The target is a STAS domain-containing protein from Streptomyces.

Target sequence: MGSDLNGGETMRPTFDVDVTVDPGRTVVCVTGDLDMDTCPHLAEALEALTLPGRILALDLSAVTFMDSSALNLLLAVRARAHTEDAVLELYEVPEQGLRLLDLTGARNLFALRHLPHPTDSPLSPQVSRLPPQAPARTPEHQPGSRRRAGA

Starting minibinder sequence: SPALREAQILLDQLIATAEEYLENPDESLAERIEDLIRRIEEVIKQLSEQTYEIFMFQIDSIKRKFRAA

Co-folded model of the target and the binder:
Amino acid sequence: MGSDLNGGETMRPTFDVDVTVDPGRTVVCVTGDLDMDTCPHLAEALEALTLPGRILALDLSAVTFMDSSALNLLLAVRARAHTEDAVLELYEVPEQGLRLLDLTGARNLFALRHLPHPTDSPLSPQVSRLPPQAPARTPEHQPGSRRRAGA
Amino acid sequence: SPALREAQILLDQLIATAEEYLENPDESLAERIEDLIRRIEEVIKQLSEQTYEIFMFQIDSIKRKFRAA
């Protein structure tokens, strides 16, 4: 008689992806660890999206951990967004994720957004806080047009 | 792809070892870092061009930080 499963079906979810599609903007909220086991689930959700002409906002505020699989997925999504004339924005990258980006040289490849919580920021604005702006793109011949002037 | 999975595992090991070295420099960590880099570079040769470039970009950044330390 299995009575140990009754109080905790599919225990607490350790990973979740929630997608909200608004006019011109798609928000993808990720919860939990982004690693080799969970990144395929996020990748599937992203593959289902229509990106051209849209802002893809990845809200990472509920992400608890990111490994190299997460970074590689973000880089692949960045490349796809560029190819499809979409804009990728990363919101609220956790501190551990920021260290990963810095170590691997990827910090400047993403538009990093940070909601205003001035007293709660662990990063000192005087040292490594850079405004998110598009890095100087590589001199590829066919850059995406500057379709979005609002920044 | 089994090669991609192996490369990701090795890269995670490289990142963790590099972070540890930057906090506590040690010769055995440095040797491990160099071995991990060689192994990743070998595995990723079989991956798509785009994936290879993504790995190499990260490895080159780590090499620069590690050699500067």

Nothing was measured in the lab: every structure is a prediction, and every effect was judged from the modelled interface.

The first mutant changed Ile15 to Pro in the binder's first helix, and the predicted effect was strongly negative. Ile15 had rested against the target's Leu100, Leu103 and Thr104, whereas the mutant could not be placed reliably on the target. Proline lacks the amide hydrogen a helix needs, so it probably distorted the helix as well as removing a hydrophobic anchor.

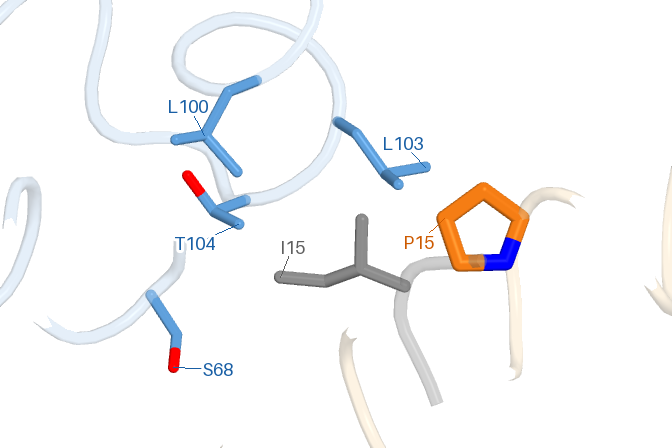
Ile15 to Pro, laid onto the earlier pose near Leu100, Leu103 and Thr104, with the old side chain gray, the new one orange and target residues blue. Here and below, any dashes link polar atoms that lie close in one sampled model; the text follows the consensus of the predictions, so the two can differ.

With Asp12 to Ser, also in the first helix, the modelled interface deteriorated. The aspartate had touched the target's Asp67 and hydrogen-bonded to both the side chain and backbone of its Ser68. Serine kept only a backbone-mediated bond with Ser68. Those interactions apparently mattered more than relieving the like-charge pairing with Asp67.

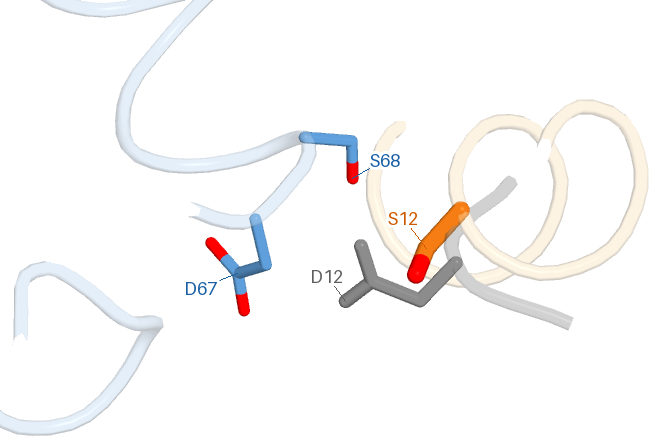
Asp12 to Ser, with the target's Asp67 and Ser68.

Phe55 to Gln, in the binder's third helix, scored below the starting design. The ring had lain against the target's Asn72, which glutamine only grazed, and the binder's Phe57 lost contact with the target's Ala106. Although Asn72 is polar, a broad ring seemed to cover it better than a flexible amide.

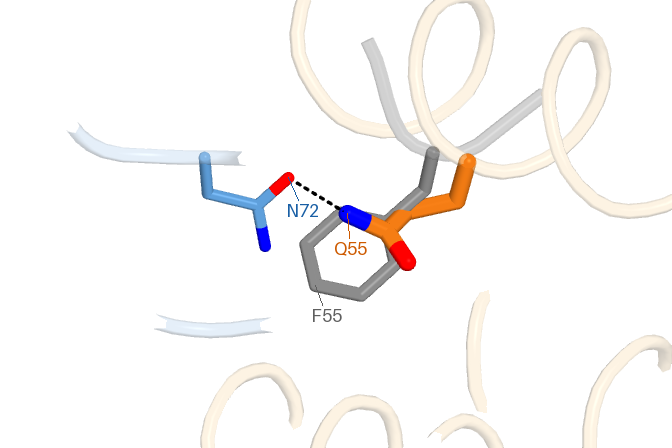
Phe55 to Gln, beside the target's Asn72.

Substituting Ile62 to Ala in the same helix had a large negative predicted effect. Isoleucine had reached the target's Leu103, while alanine made no lasting contact with the target. The methyl group probably left a hydrophobic gap, and may also have supported the binder's own core less well.

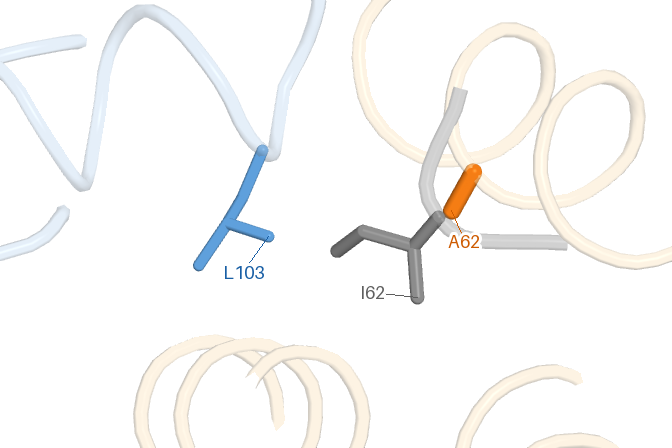
Ile62 to Ala, with the target's Leu103.

Leu11 to Lys, in the first helix, scored far below the starting design. Lysine kept leucine's contact with the target's Ser68 and added a hydrogen bond to its Asn72, but the binder's Gln8 lost its backbone bond with Ser68, and Phe57 came away from the target's Ala106. Confining a charge at this site may have cost more than the new bond returned.

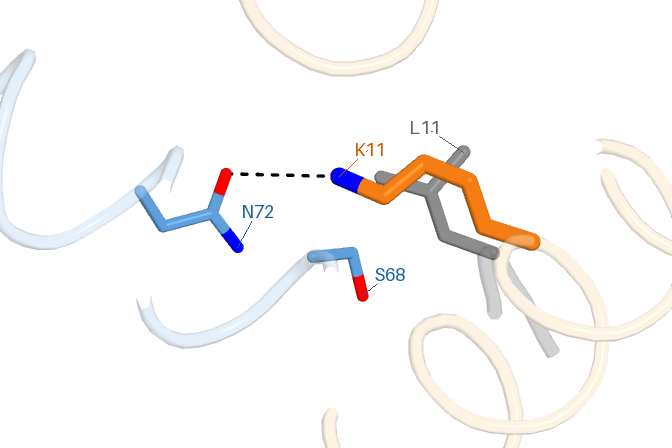
Leu11 to Lys, near the target's Ser68 and Asn72.

One turn earlier, Gln8 to His improved the modelled interface, and this mutant became the best design so far. Glutamine had touched the target's Met36 and Ser69 and made a backbone bond with Ser68. Histidine kept the Met36 contact and that bond, lay against Ser68 and Asn72, and added a hydrogen bond to Ser68. A flat ring with polar nitrogens plausibly suited a patch offering both a methionine and hydrogen-bonding groups.

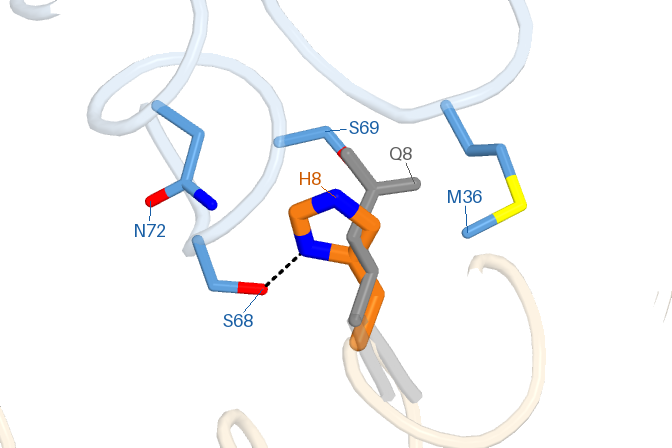
Gln8 to His, among the target's Met36, Ser68, Ser69 and Asn72.

The next mutant combined Asp12 to Asn with Phe57 to Tyr, and it scored below the His8 design. Asparagine replaced the like-charge pairing with a hydrogen bond to the target's Asp67 and still bonded to Ser68. In the third helix, tyrosine bonded to the backbone of the target's Gly105 and stayed against Leu109, but lost phenylalanine's contact with Ala106. The added hydrogen bonds were evidently not enough, though neither substitution could be blamed individually.

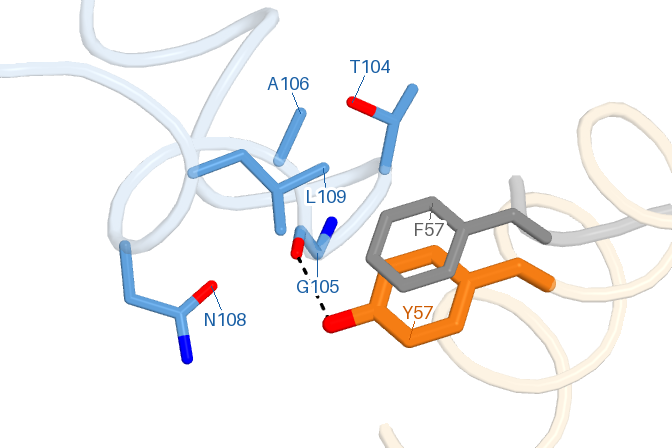
Phe57 to Tyr, with the target's Thr104, Gly105, Ala106, Asn108 and Leu109.

For Ala18 to Phe, in the first helix, the predicted effect was positive, and the substitution was carried forward with His8. Both side chains touched the target's Leu103, but the ring offered much more hydrophobic surface. The binder also shifted, bringing its Glu19 against the target's Arg99 and Leu103, while its Ser61 and Lys65 lost hydrogen bonds to the backbone of Leu103 and Asp102, respectively. The gain could have come from the ring itself or from this reseating.

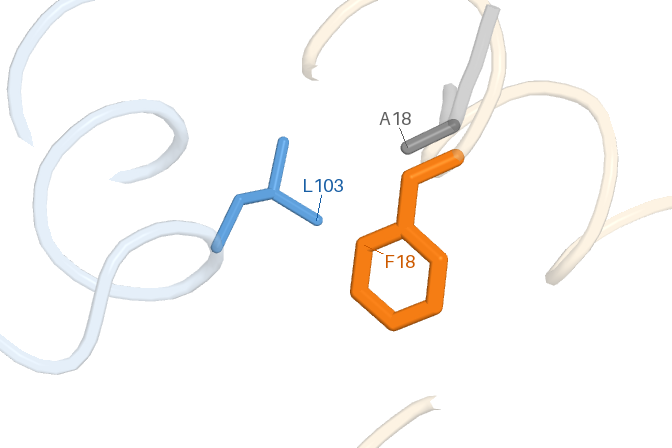
Ala18 to Phe, against the target's Leu103.

The modelled interface deteriorated sharply with His8 to Leu. Histidine had been nestled among the target's Met36, Ser68, Ser69 and Asn72, and with leucine no dependable binding arrangement emerged. Since glutamine and histidine both supported a complex, the position probably needed a side chain capable of hydrogen bonding.

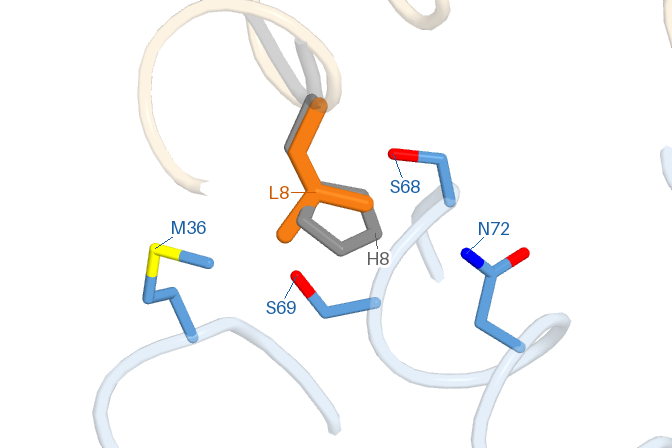
His8 to Leu, laid onto the earlier pose near the target's Met36, Ser68, Ser69 and Asn72.

Ser61 to Asp, in the third helix, was essentially neutral in the prediction and was not kept. Serine had hydrogen-bonded to the backbone of the target's Thr104 and Gly105. Aspartate held the Gly105 bond and touched both residues, while the binder's Lys65 regained its bond to the backbone of the target's Asp102. Either small polar side chain seemed able to serve this helix-to-loop junction.

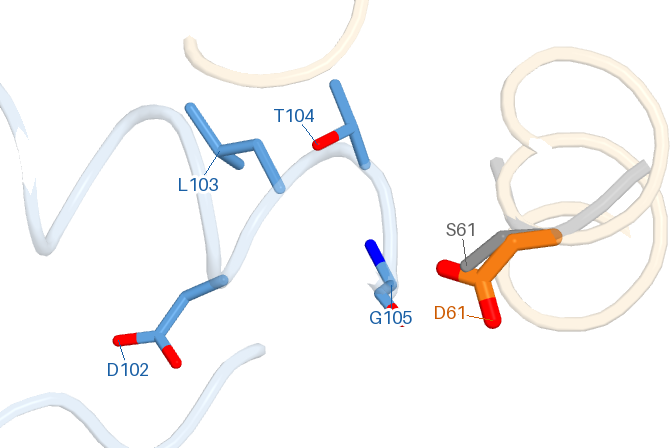
Ser61 to Asp, with the target's Asp102, Leu103, Thr104 and Gly105.

A turn further along, Lys65 to Trp scored below the best design so far. Lysine had only brushed the target's Asp102, Leu103 and Gly105, and tryptophan merely skimmed Asp102. The large ring found nothing to settle against, and losing a positive charge near the aspartate may have contributed.

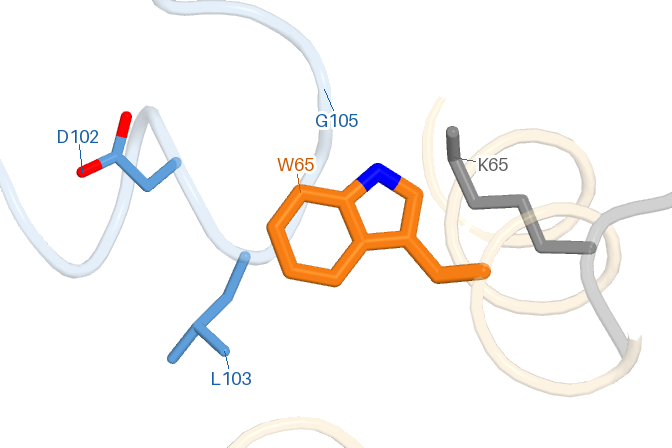
Lys65 to Trp, near the target's Asp102, Leu103 and Gly105.

Leu22 to Phe, near the end of the first helix, had a negative predicted effect. Leucine had made glancing contact with the target's Leu103, and phenylalanine made none that persisted. The binder's Ser61 and Lys65 gained contacts, but its Glu19 no longer lay against the target's Arg99. Extra bulk at this edge may have unsettled its neighbours without adding useful surface.

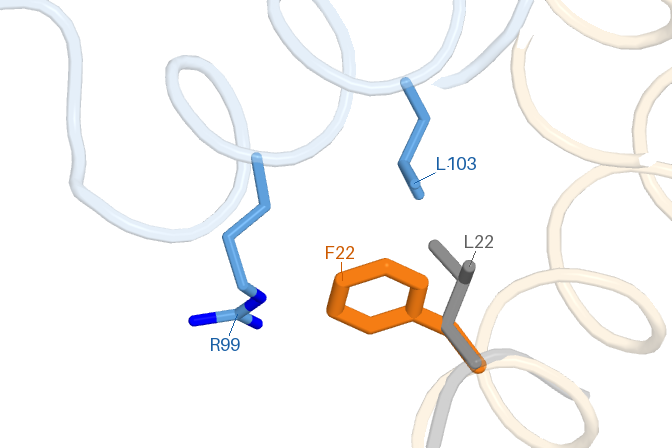
Leu22 to Phe, with the target's Arg99 and Leu103.

When the binder's Glu19 was changed to Tyr, the modelled interface deteriorated. Glutamate had formed a salt bridge with the target's Arg99. Tyrosine still touched Arg99 and Leu103 and hydrogen-bonded to the backbone of Arg99 and Leu100, but could not supply the charge, and the binder's Ile15 lost contact with the target's Thr104. The lost salt bridge was a likely cause.

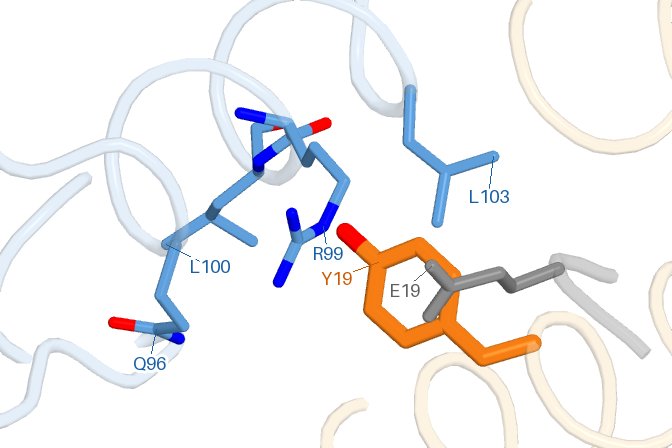
Glu19 to Tyr, among the target's Gln96, Arg99, Leu100 and Leu103.

Leu11 to Phe together with Glu19 to Asp scored above the best design so far, and both substitutions were kept. Phenylalanine retained leucine's contact with the target's Ser68 and extended to Thr104, while aspartate preserved the salt bridge to Arg99 and the contact with Leu103. The gain came despite the binder's Ile15 leaving the target's Leu100 and Leu103, and its Gln58 leaving Leu71. The ring may have filled space better, or the shorter acid may have held the arginine more firmly, but the pair did not separate these possibilities.

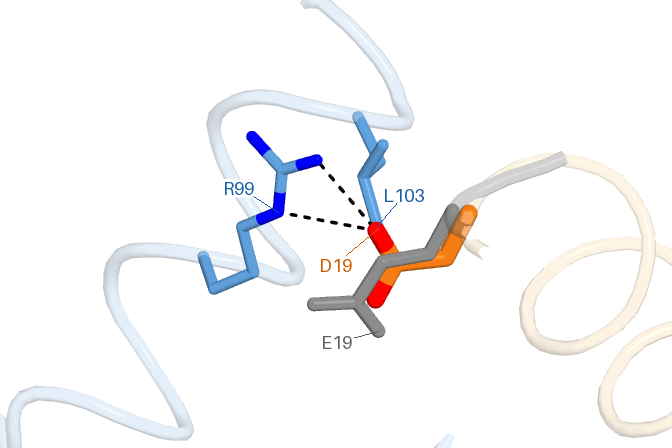
Glu19 to Asp, with the target's Arg99 and Leu103.

Leu22 to Ile left the modelled interface about where it was, so leucine stayed. Both of these binder side chains only grazed the target's Arg99 and Leu103. This peripheral position appeared to tolerate a change of shape at constant size, unlike the larger phenylalanine.

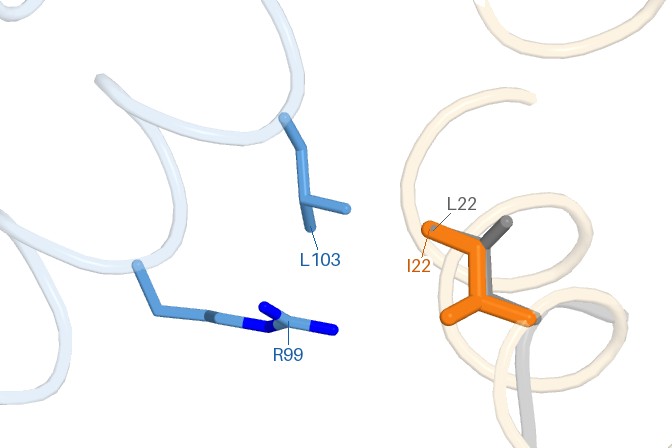
Leu22 to Ile, near the target's Arg99 and Leu103.

The predicted effect of Asp12 to Glu on the binder was negative. Glutamate kept the hydrogen bonds to the target's Ser68 and the like-charge pairing with Asp67, which it now also touched, so the contacts did not clearly explain the loss. The longer chain may have been costlier to hold in place, or pressed the two acids together.

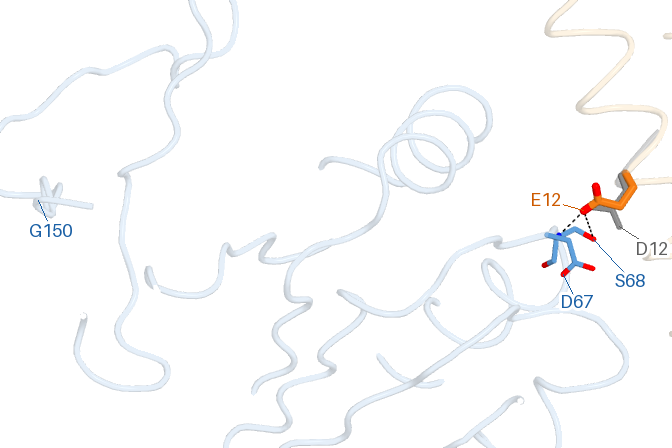
Asp12 to Glu, with the target's Asp67, Ser68 and Gly150.

The best design overall carried Gln8 to His, Leu11 to Phe, Ala18 to Phe and Glu19 to Asp. It scored far above the starting design, with a confidently predicted interface.

Final sequence: SPALREAHILFDQLIATFDEYLENPDESLAERIEDLIRRIEEVIKQLSEQTYEIFMFQIDSIKRKFRAA

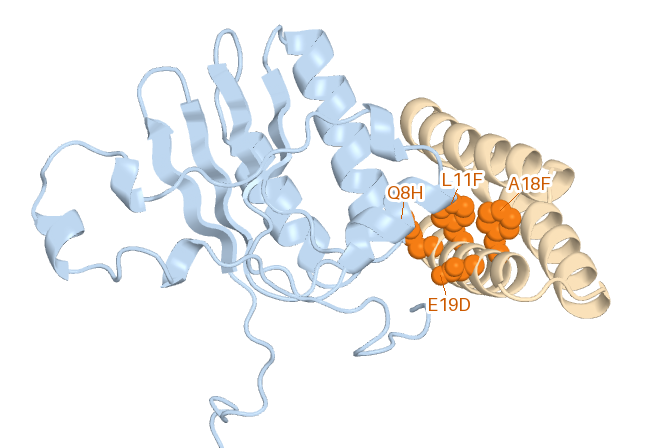
The final complex, with the target pale blue, the binder pale orange and the side chains that differ from the start as orange spheres.

For this target, the predictions favored a binder whose first and third helices covered two neighbouring patches, one around Ser68 and Asn72 and the other running from Arg99 to Leu109. At the first patch, they favored a hydrogen-bonding ring at binder position 8, an uncharged hydrophobic residue at 11 and phenylalanine at 55. Aspartate at 12 was preferred to serine or glutamate, despite the target's nearby Asp67. The binder's Arg5, Ile54 and Gln58 also contacted the target but were never varied.

At the second patch, the predictions favored hydrophobic cover for the target's Leu103 and Thr104, supplied by the binder's Phe11, Ile15, Phe18 and Ile62, with Phe57 reaching toward Leu109. They also favored an acid at binder position 19 facing the target's Arg99, and accepted either serine or aspartate at 61 beside the Gly105 backbone. They argued against proline at 15, leucine at 8, lysine at 11, trimming Ile62, and large rings at the peripheral positions 22 and 65. An added hydrogen bond was no assurance of a better predicted interface, particularly when a salt bridge or hydrophobic contact was lost along the way.